The target is a CHCC-type zinc finger domain-containing protein from Ancylostoma, possibly a single domain of it: MHLIAQRPPKDCGNERVVFCDGGHPALGHPRVFINLDKPGVHACGYCGNRFYNSHVTKGDDMKIEHLNC

The starting binder is a nanobody: QVQLQESGGGLVQAGGSLRLSCAASGHTSSLILEGWFRQAPGKEREFVGAIAVGYDGTSYADSVKDRFTISRDNAKNTVYLEMNNLKPEDTAVYYCAASSRRGYALLSEKGYDYWGQGTQVTVSS

Predicted starting complex, target first:
Amino acid sequence: MHLIAQRPPKDCGNERVVFCDGGHPALGHPRVFINLDKPGVHACGYCGNRFYNSHVTKGDDMKIEHLNC
Amino acid sequence: QVQLQESGGGLVQAGGSLRLSCAASGHTSSLILEGWFRQAPGKEREFVGAIAVGYDGTSYADSVKDRFTISRDNAKNTVYLEMNNLKPEDTAVYYCAASSRRGYALLSEKGYDYWGQGTQVTVSS
């Protein structure tokens, strides 16, 4: 569903991995690790939060999108 | 309101194995992420690995991948670090850490709310 503007992606600095649980335990989101090594923006497939490593993702790399399920 | 206590550290010869334990007490139902860090003399504390509470997911630093394994006994609220093929470079104080943060967390030190006091691991050559 893309009828609402996406939240801006989170700058994770030089972090290679981020941990995501979506924020609310009743929503059934599993607790997952998301690898940020590939250039681009990495979305959690459960909650839609987006993350990137700003040391590997620069400029037009922000247009590259990865989906983590 | 969560206390973490490491145990199992000691002196071991290179190539040997050691298992560390981290027992959590207090309001442990809030914990969602547990991890291990280590600090060698004169160096910054570094990430070793982490486990998602209640799930099978783990993440490891490249330097320990394939040699170290994190597991958790959910009934005992205890996380383990199994260290195999130990090297002198693994000599450090090892710290257990835990997070109750909702949403997301970075795996660096800033992502953790609770810390143990540390246990010394010394690997002799």

The site spans the target's strand residues Val17 to Cys20, Val32, Phe33 and Phe51, and loop residues including Lys10, Cys12, Glu15, Arg16, Asp21 and Arg31. Numbering is sequential along each chain. All structures and binding effects here, however plausible, are computed rather than measured. Each variant mutates the current lead, initially the starting nanobody, and is compared with it.

## Variant 1: position 110

The binder's Lys110, in CDR3, has no steady target contact. Is Lys110 to Arg one to keep or toss?

Result: Toss; predicted binding is far worse. No reliable pose emerges, which the contacts do not explain.

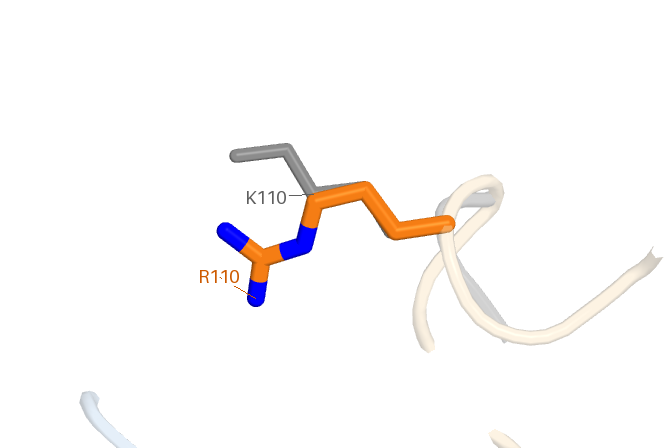
Lys110 to Arg overlaid on the earlier pose, old side chain gray and new orange, with no target residue (blue in close-ups) near enough to draw. Each close-up shows one of several predicted models, with close polar atoms joined by dashes; the discussion ignores those that don't recur across predictions.

## Variant 2: position 101

Arg101, in the binder's CDR3, makes no lasting contact. Does Arg101 to Gly help or harm binding?

Result: It harms predicted binding greatly, leaving the pose uncertain. Glycine may make the loop too flexible.

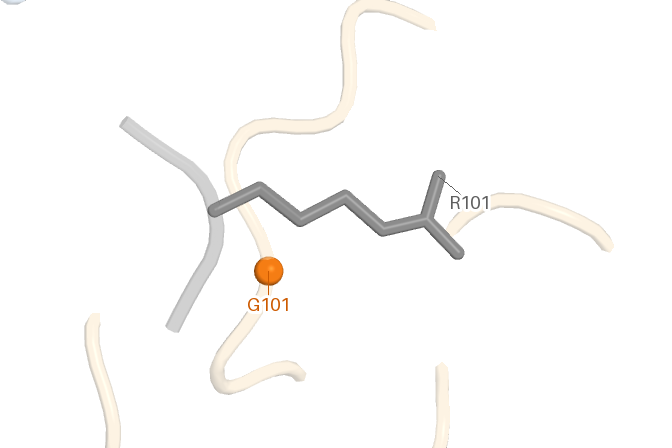
Arg101 to Gly, with no target residue close enough to draw.

## Variant 3: position 106

The binder's Leu106, in CDR3, rests against target Cys12 and Glu15. Is Leu106 to Arg a good or bad idea?

Result: Bad; expected affinity drops sharply, with no convincing pose. Despite the nearby glutamate, this spot may prefer uncharged packing.

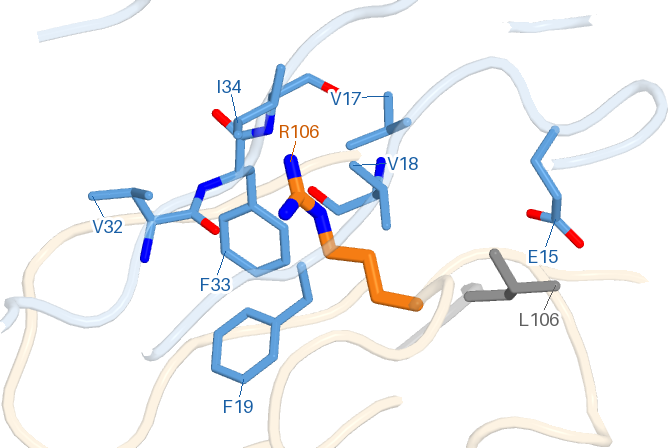
Leu106 to Arg overlaid on the earlier pose, near target Glu15, Val17, Val18 and Phe19.

## Variant 4: position 52

Ala52, in the binder's CDR2, touches target Phe19 and Phe33. Is Ala52 to Phe an improvement?

Result: No, a large predicted regression, without a dependable pose. A rigid ring may not fit here.

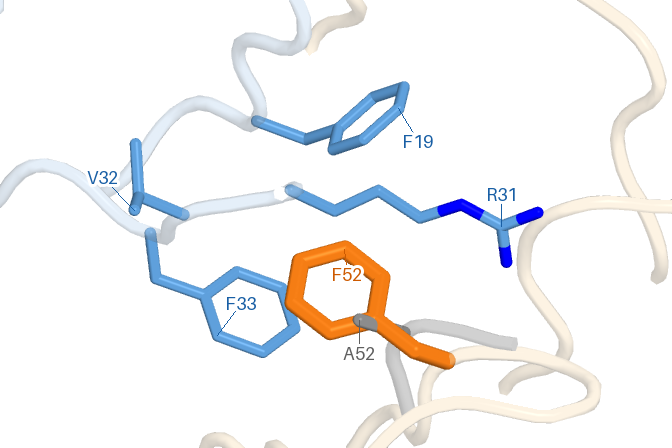
Ala52 to Phe, with target Phe19, Arg31, Val32 and Phe33.

## Variant 5: position 32

The binder's Ile32, in CDR1, lies against target Phe19 and Arg31. Should we keep or toss Ile32 to Thr?

Result: Keep; predicted binding improves, making this the current lead. Threonine retains both contacts, though binder Ala52 loses touch with Phe19. A smaller, more polar side chain may sit better beside the charged Arg31.

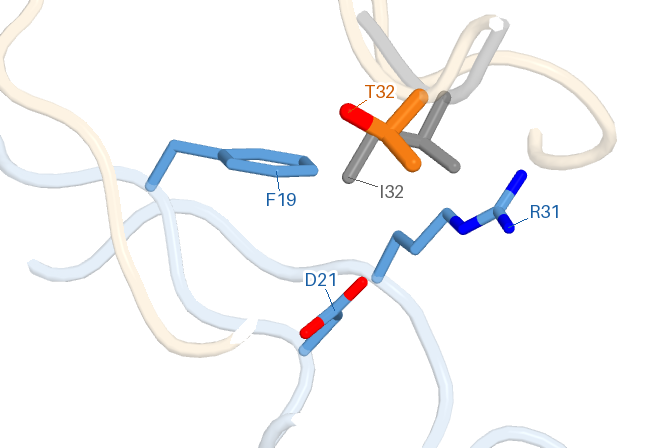
Ile32 to Thr, with target Phe19, Asp21 and Arg31.

## Variant 6: position 58

Thr58, in the binder's CDR2, only grazes target Phe33. Does Thr58 to Leu help or harm?

Result: It harms modelled binding. Leucine grazes the same ring, so the contacts offer no explanation.

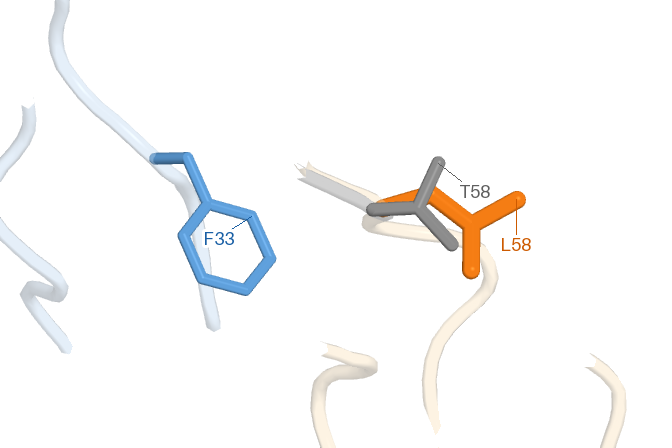
Thr58 to Leu, with target Phe33.

## Variant 7: positions 51, 59, 104 and 106

In the binder, Ile51 brushes target Phe33 and Ser59 packs against it. Tyr104 meets target Lys10, Val18 and Phe51, and Leu106 meets Cys12 and Glu15. Is combining Ile51 to Pro, Ser59 to Gly, Tyr104 to Pro and Leu106 to Tyr a good or bad idea?

Result: Bad; predicted affinity falls steeply and the pose is unresolved. Prolines could distort the backbone, and Tyr104's ring is gone, but no single mutation can be blamed.

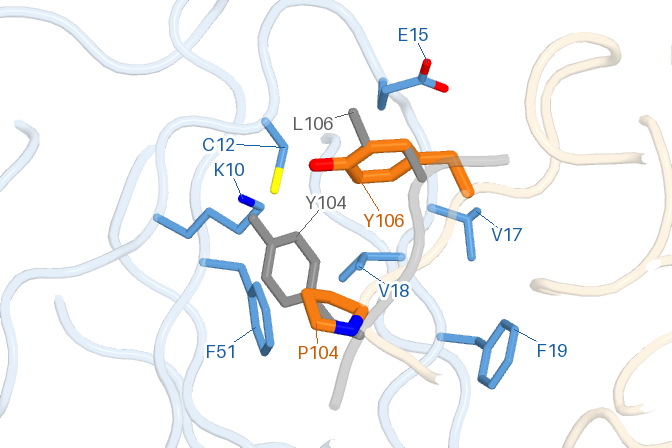
Tyr104 to Pro and Leu106 to Tyr, with target Lys10, Cys12, Glu15, Val18 and Phe51.

## Variant 8: positions 57, 106, 110 and 112

The binder's Gly57 skims target Phe33, Leu106 touches Cys12 and Glu15, Lys110 now brushes Glu15, and Tyr112 has no steady contact. Do Gly57 to Thr, Leu106 to Tyr, Lys110 to Arg and Tyr112 to Phe together improve binding?

Result: Yes, a predicted improvement, and all four join the current lead. Thr57 packs against target Phe33 and hydrogen-bonds to Arg31's backbone. Tyr106 adds Val18 to its contacts. Arg110 forms a salt bridge with Glu15 and a hydrogen bond to Cys12's backbone, while Phe112 still makes no lasting contact. The broader interface probably helps, but credit belongs to the group. Arg110 fared badly alone, so context evidently matters.

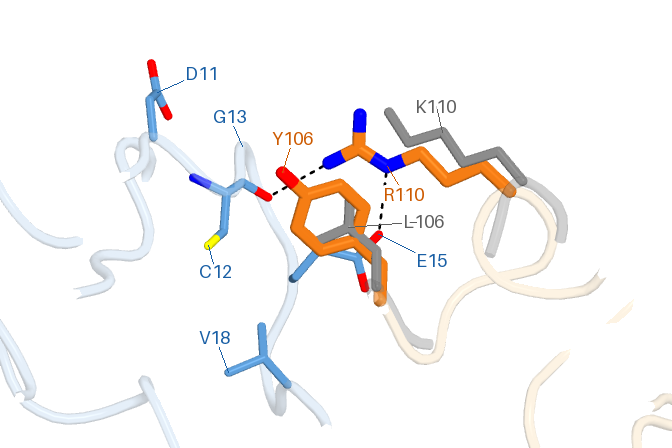
Leu106 to Tyr and Lys110 to Arg, with target Cys12, Glu15 and Val18.

## Variant 9: position 33

The binder's Leu33, in CDR1, packs against target Phe19 and Phe33. Is Leu33 to Phe one to keep or toss?

Result: Keep; computed binding improves, and this becomes the current lead. The new ring meets the same two target rings, plausibly covering them better. Binder Leu107 trades its backbone hydrogen bond to target Glu15 for one to Val17's backbone, and Arg110 loses its bond to Cys12.

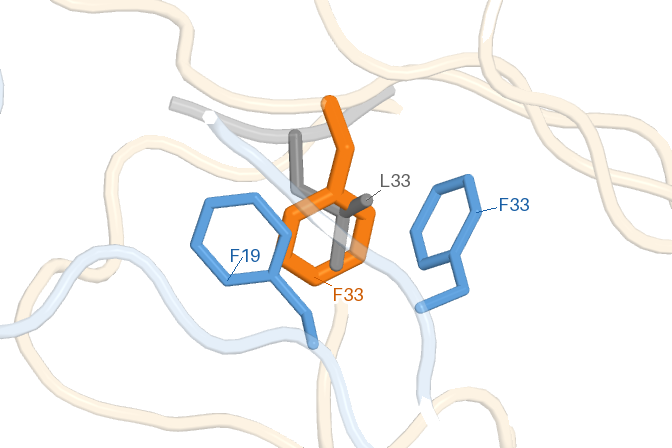
Binder Leu33 to Phe, with target Phe19 and Phe33.

## Variant 10: position 107

Leu107, in the binder's CDR3, packs against target Val17 and Phe33 and pairs backbones with Val17. Does Leu107 to Arg help or harm?

Result: It harms predicted binding severely, and no credible pose remains. Burying a charge against these hydrophobic residues is probably costly.

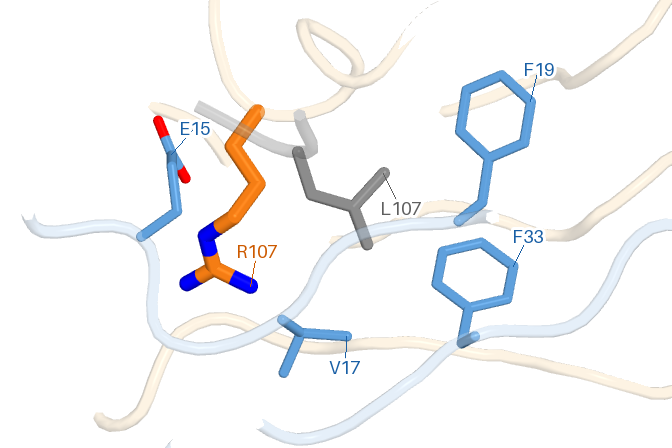
Leu107 to Arg, with target Glu15, Val17, Phe19 and Phe33.

## Variant 11: position 57

The binder's Thr57, in CDR2, now lies against target Val32 and Phe33. Is Thr57 to Gln a good or bad idea?

Result: Neither; predicted binding holds about steady, so Thr57 stays. Glutamine keeps both contacts and adds a hydrogen bond to target Phe33's backbone, perhaps offset by the cost of immobilizing a longer side chain.

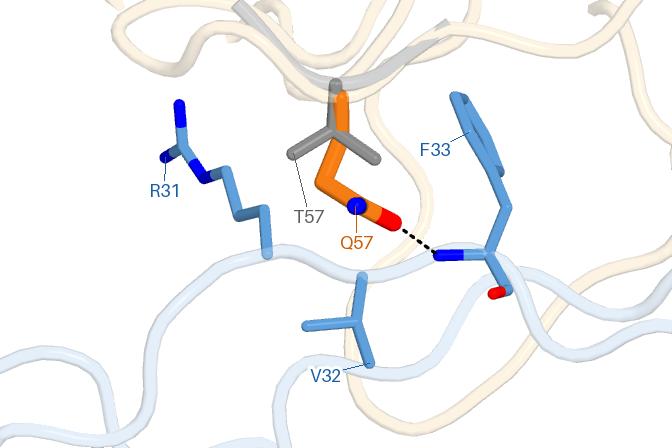
Thr57 to Gln, with target Arg31, Val32 and Phe33.

## Variant 12: position 110

The binder's Arg110 forms a salt bridge with target Glu15. Is Arg110 to Lys an improvement?

Result: No; modelled binding is about the same, and Arg110 stays. Lysine preserves the bridge, suggesting that either positive side chain serves in this lead.

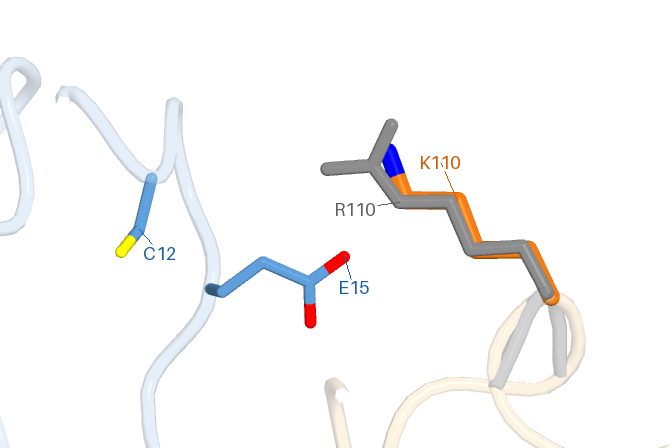
Arg110 to Lys, with target Cys12 and Glu15.

## Variant 13: positions 50, 55, 57 and 104

The binder's Ala50 touches target Phe33, Tyr55 touches Pro30 and Arg31, Thr57 touches Val32 and Phe33, and Tyr104 touches Lys10, Val18 and Phe51. Should we keep or toss the combination of Ala50 to Trp, Tyr55 to Ile, Thr57 to Ile and Tyr104 to Asp?

Result: Toss; predicted binding worsens greatly, with no trustworthy pose. Tryptophan may crowd the interface, and aspartate may suit Val18 and Phe51 poorly, but these effects cannot be separated.

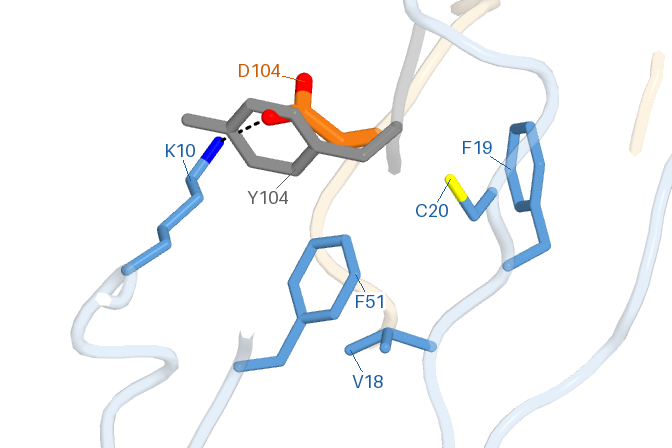
Tyr104 to Asp, with target Lys10, Val18, Phe19, Cys20 and Phe51.

## Variant 14: position 52

The binder's Ala52 now contacts target Arg31 and Phe33. Does Ala52 to Ile help or harm?

Result: Neither; expected binding barely changes, so Ala52 stays. Isoleucine also reaches target Phe19 and Val32, and binder Arg110 regains its hydrogen bond to Cys12, but Tyr104 loses contact with Val18. These shifts may cancel out.

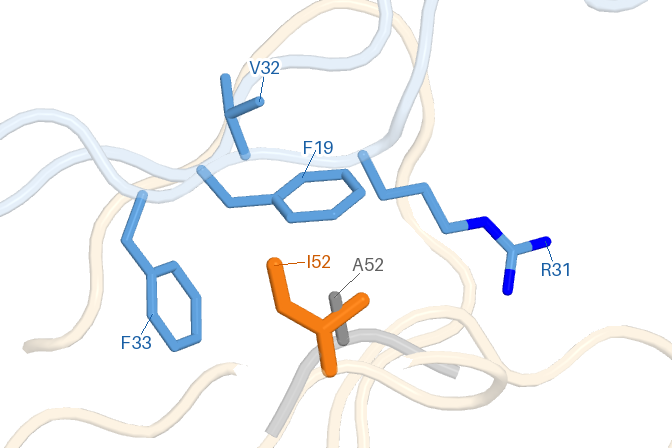
Ala52 to Ile, with target Phe19, Arg31, Val32 and Phe33.

## Variant 15: positions 52, 55, 104 and 108

The binder's Ala52 meets target Arg31 and Phe33, Tyr55 meets Pro30 and Arg31, and Tyr104 meets Lys10, Val18 and Phe51. Ser108 hydrogen-bonds to target Glu15. Is combining Ala52 to Leu, Tyr55 to Phe, Tyr104 to Asp and Ser108 to Glu a good or bad idea?

Result: Bad; predicted affinity plunges and the pose is undetermined. Glu108 could repel Glu15, and Tyr104's ring is again missing, though neither mutation is tested alone.

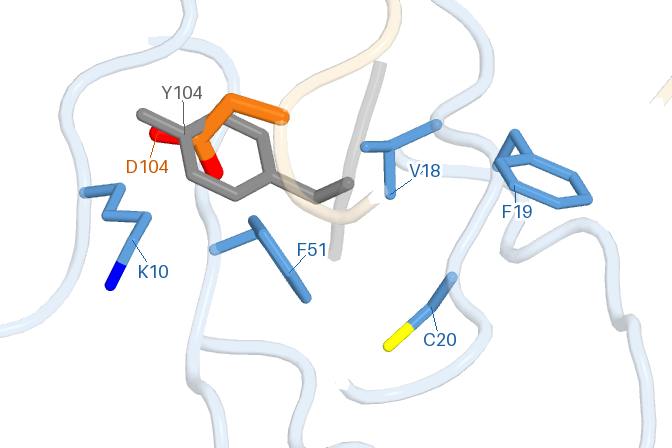
Tyr104 to Asp overlaid on the earlier pose, near target Lys10, Val18 and Phe51.

## Variant 16: positions 57, 105, 106 and 110

The binder's Thr57 touches target Val32 and Phe33, while Ala105 packs against Phe19 and pairs with its backbone. Tyr106 covers target Cys12, Glu15 and Val18, and Arg110 bridges to Glu15. Do Thr57 to Asn, Ala105 to His, Tyr106 to His and Arg110 to His together improve binding?

Result: No, a large predicted regression, with no settled pose. His105 might obstruct backbone pairing, and a mostly neutral His110 could weaken the bridge, but the cause remains open.

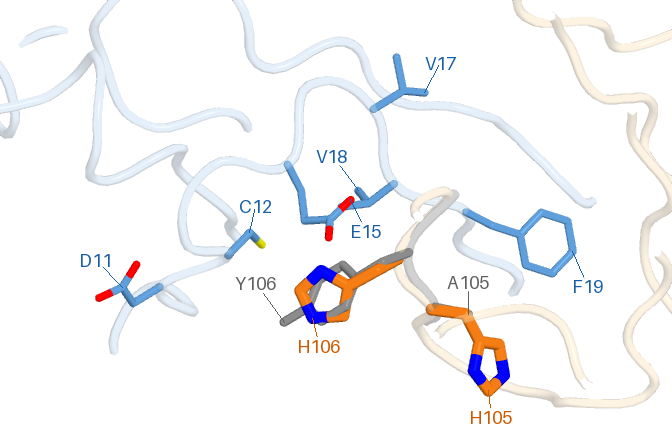
Ala105 to His and Tyr106 to His, with target Cys12, Glu15, Val18 and Phe19.

## Variant 17: position 58

The binder's Thr58 makes only glancing contact with target Phe33. Is Thr58 to Val one to keep or toss?

Result: Either; predicted binding is essentially unaffected, and Thr58 stays. Valine makes the same marginal contact and, unlike leucine, mimics threonine's shape, which may explain the tolerance.

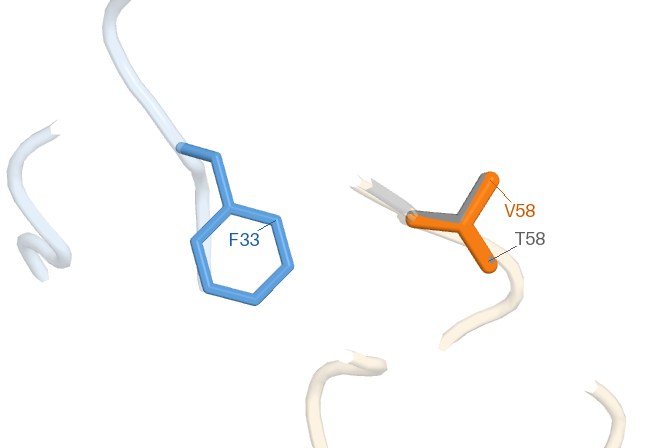
Thr58 to Val, with target Phe33.

## What the target wants

The best design is variant 9, with a confidently modelled interface and far better predicted binding than the start. It carries Ile32 to Thr, Leu33 to Phe, Gly57 to Thr, Leu106 to Tyr, Lys110 to Arg and Tyr112 to Phe: QVQLQESGGGLVQAGGSLRLSCAASGHTSSLTFEGWFRQAPGKEREFVGAIAVGYDTTSYADSVKDRFTISRDNAKNTVYLEMNNLKPEDTAVYYCAASSRRGYAYLSERGFDYWGQGTQVTVSS

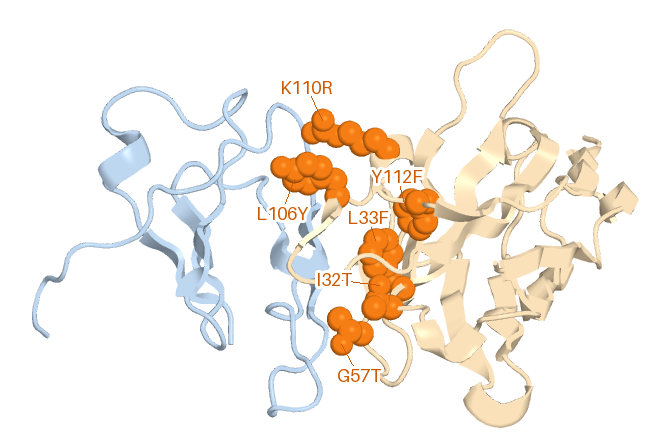
The final complex, target pale blue and binder pale orange, with side chains that differ from the start as orange spheres.

The predictions favor covering the target's Phe19 and Phe33, with phenylalanine at binder position 33, threonine at 32 and hydrophobic leucine at 107. Around these, binder position 52 accepts alanine or isoleucine, and 57 accepts threonine or glutamine.

In the favored model, the binder's Gly103, Ala105 and Leu107 pair backbones with target Asp21 and Gly22, Phe19, and Val17, respectively. Binder tyrosines 104 and 106 pack around target Val18, and Tyr55 lies against Pro30 and Arg31. Target Glu15 takes a hydrogen bond from Ser108 and a positive partner at 110, while target Arg16 pairs with the framework's Asp62.

The predictions disfavor arginine at binder positions 106 and 107, phenylalanine at 52, leucine at 58 and glycine at 101. Every variant replacing Tyr104 also fares much worse, though always alongside other mutations, so keeping that ring is the cautious choice.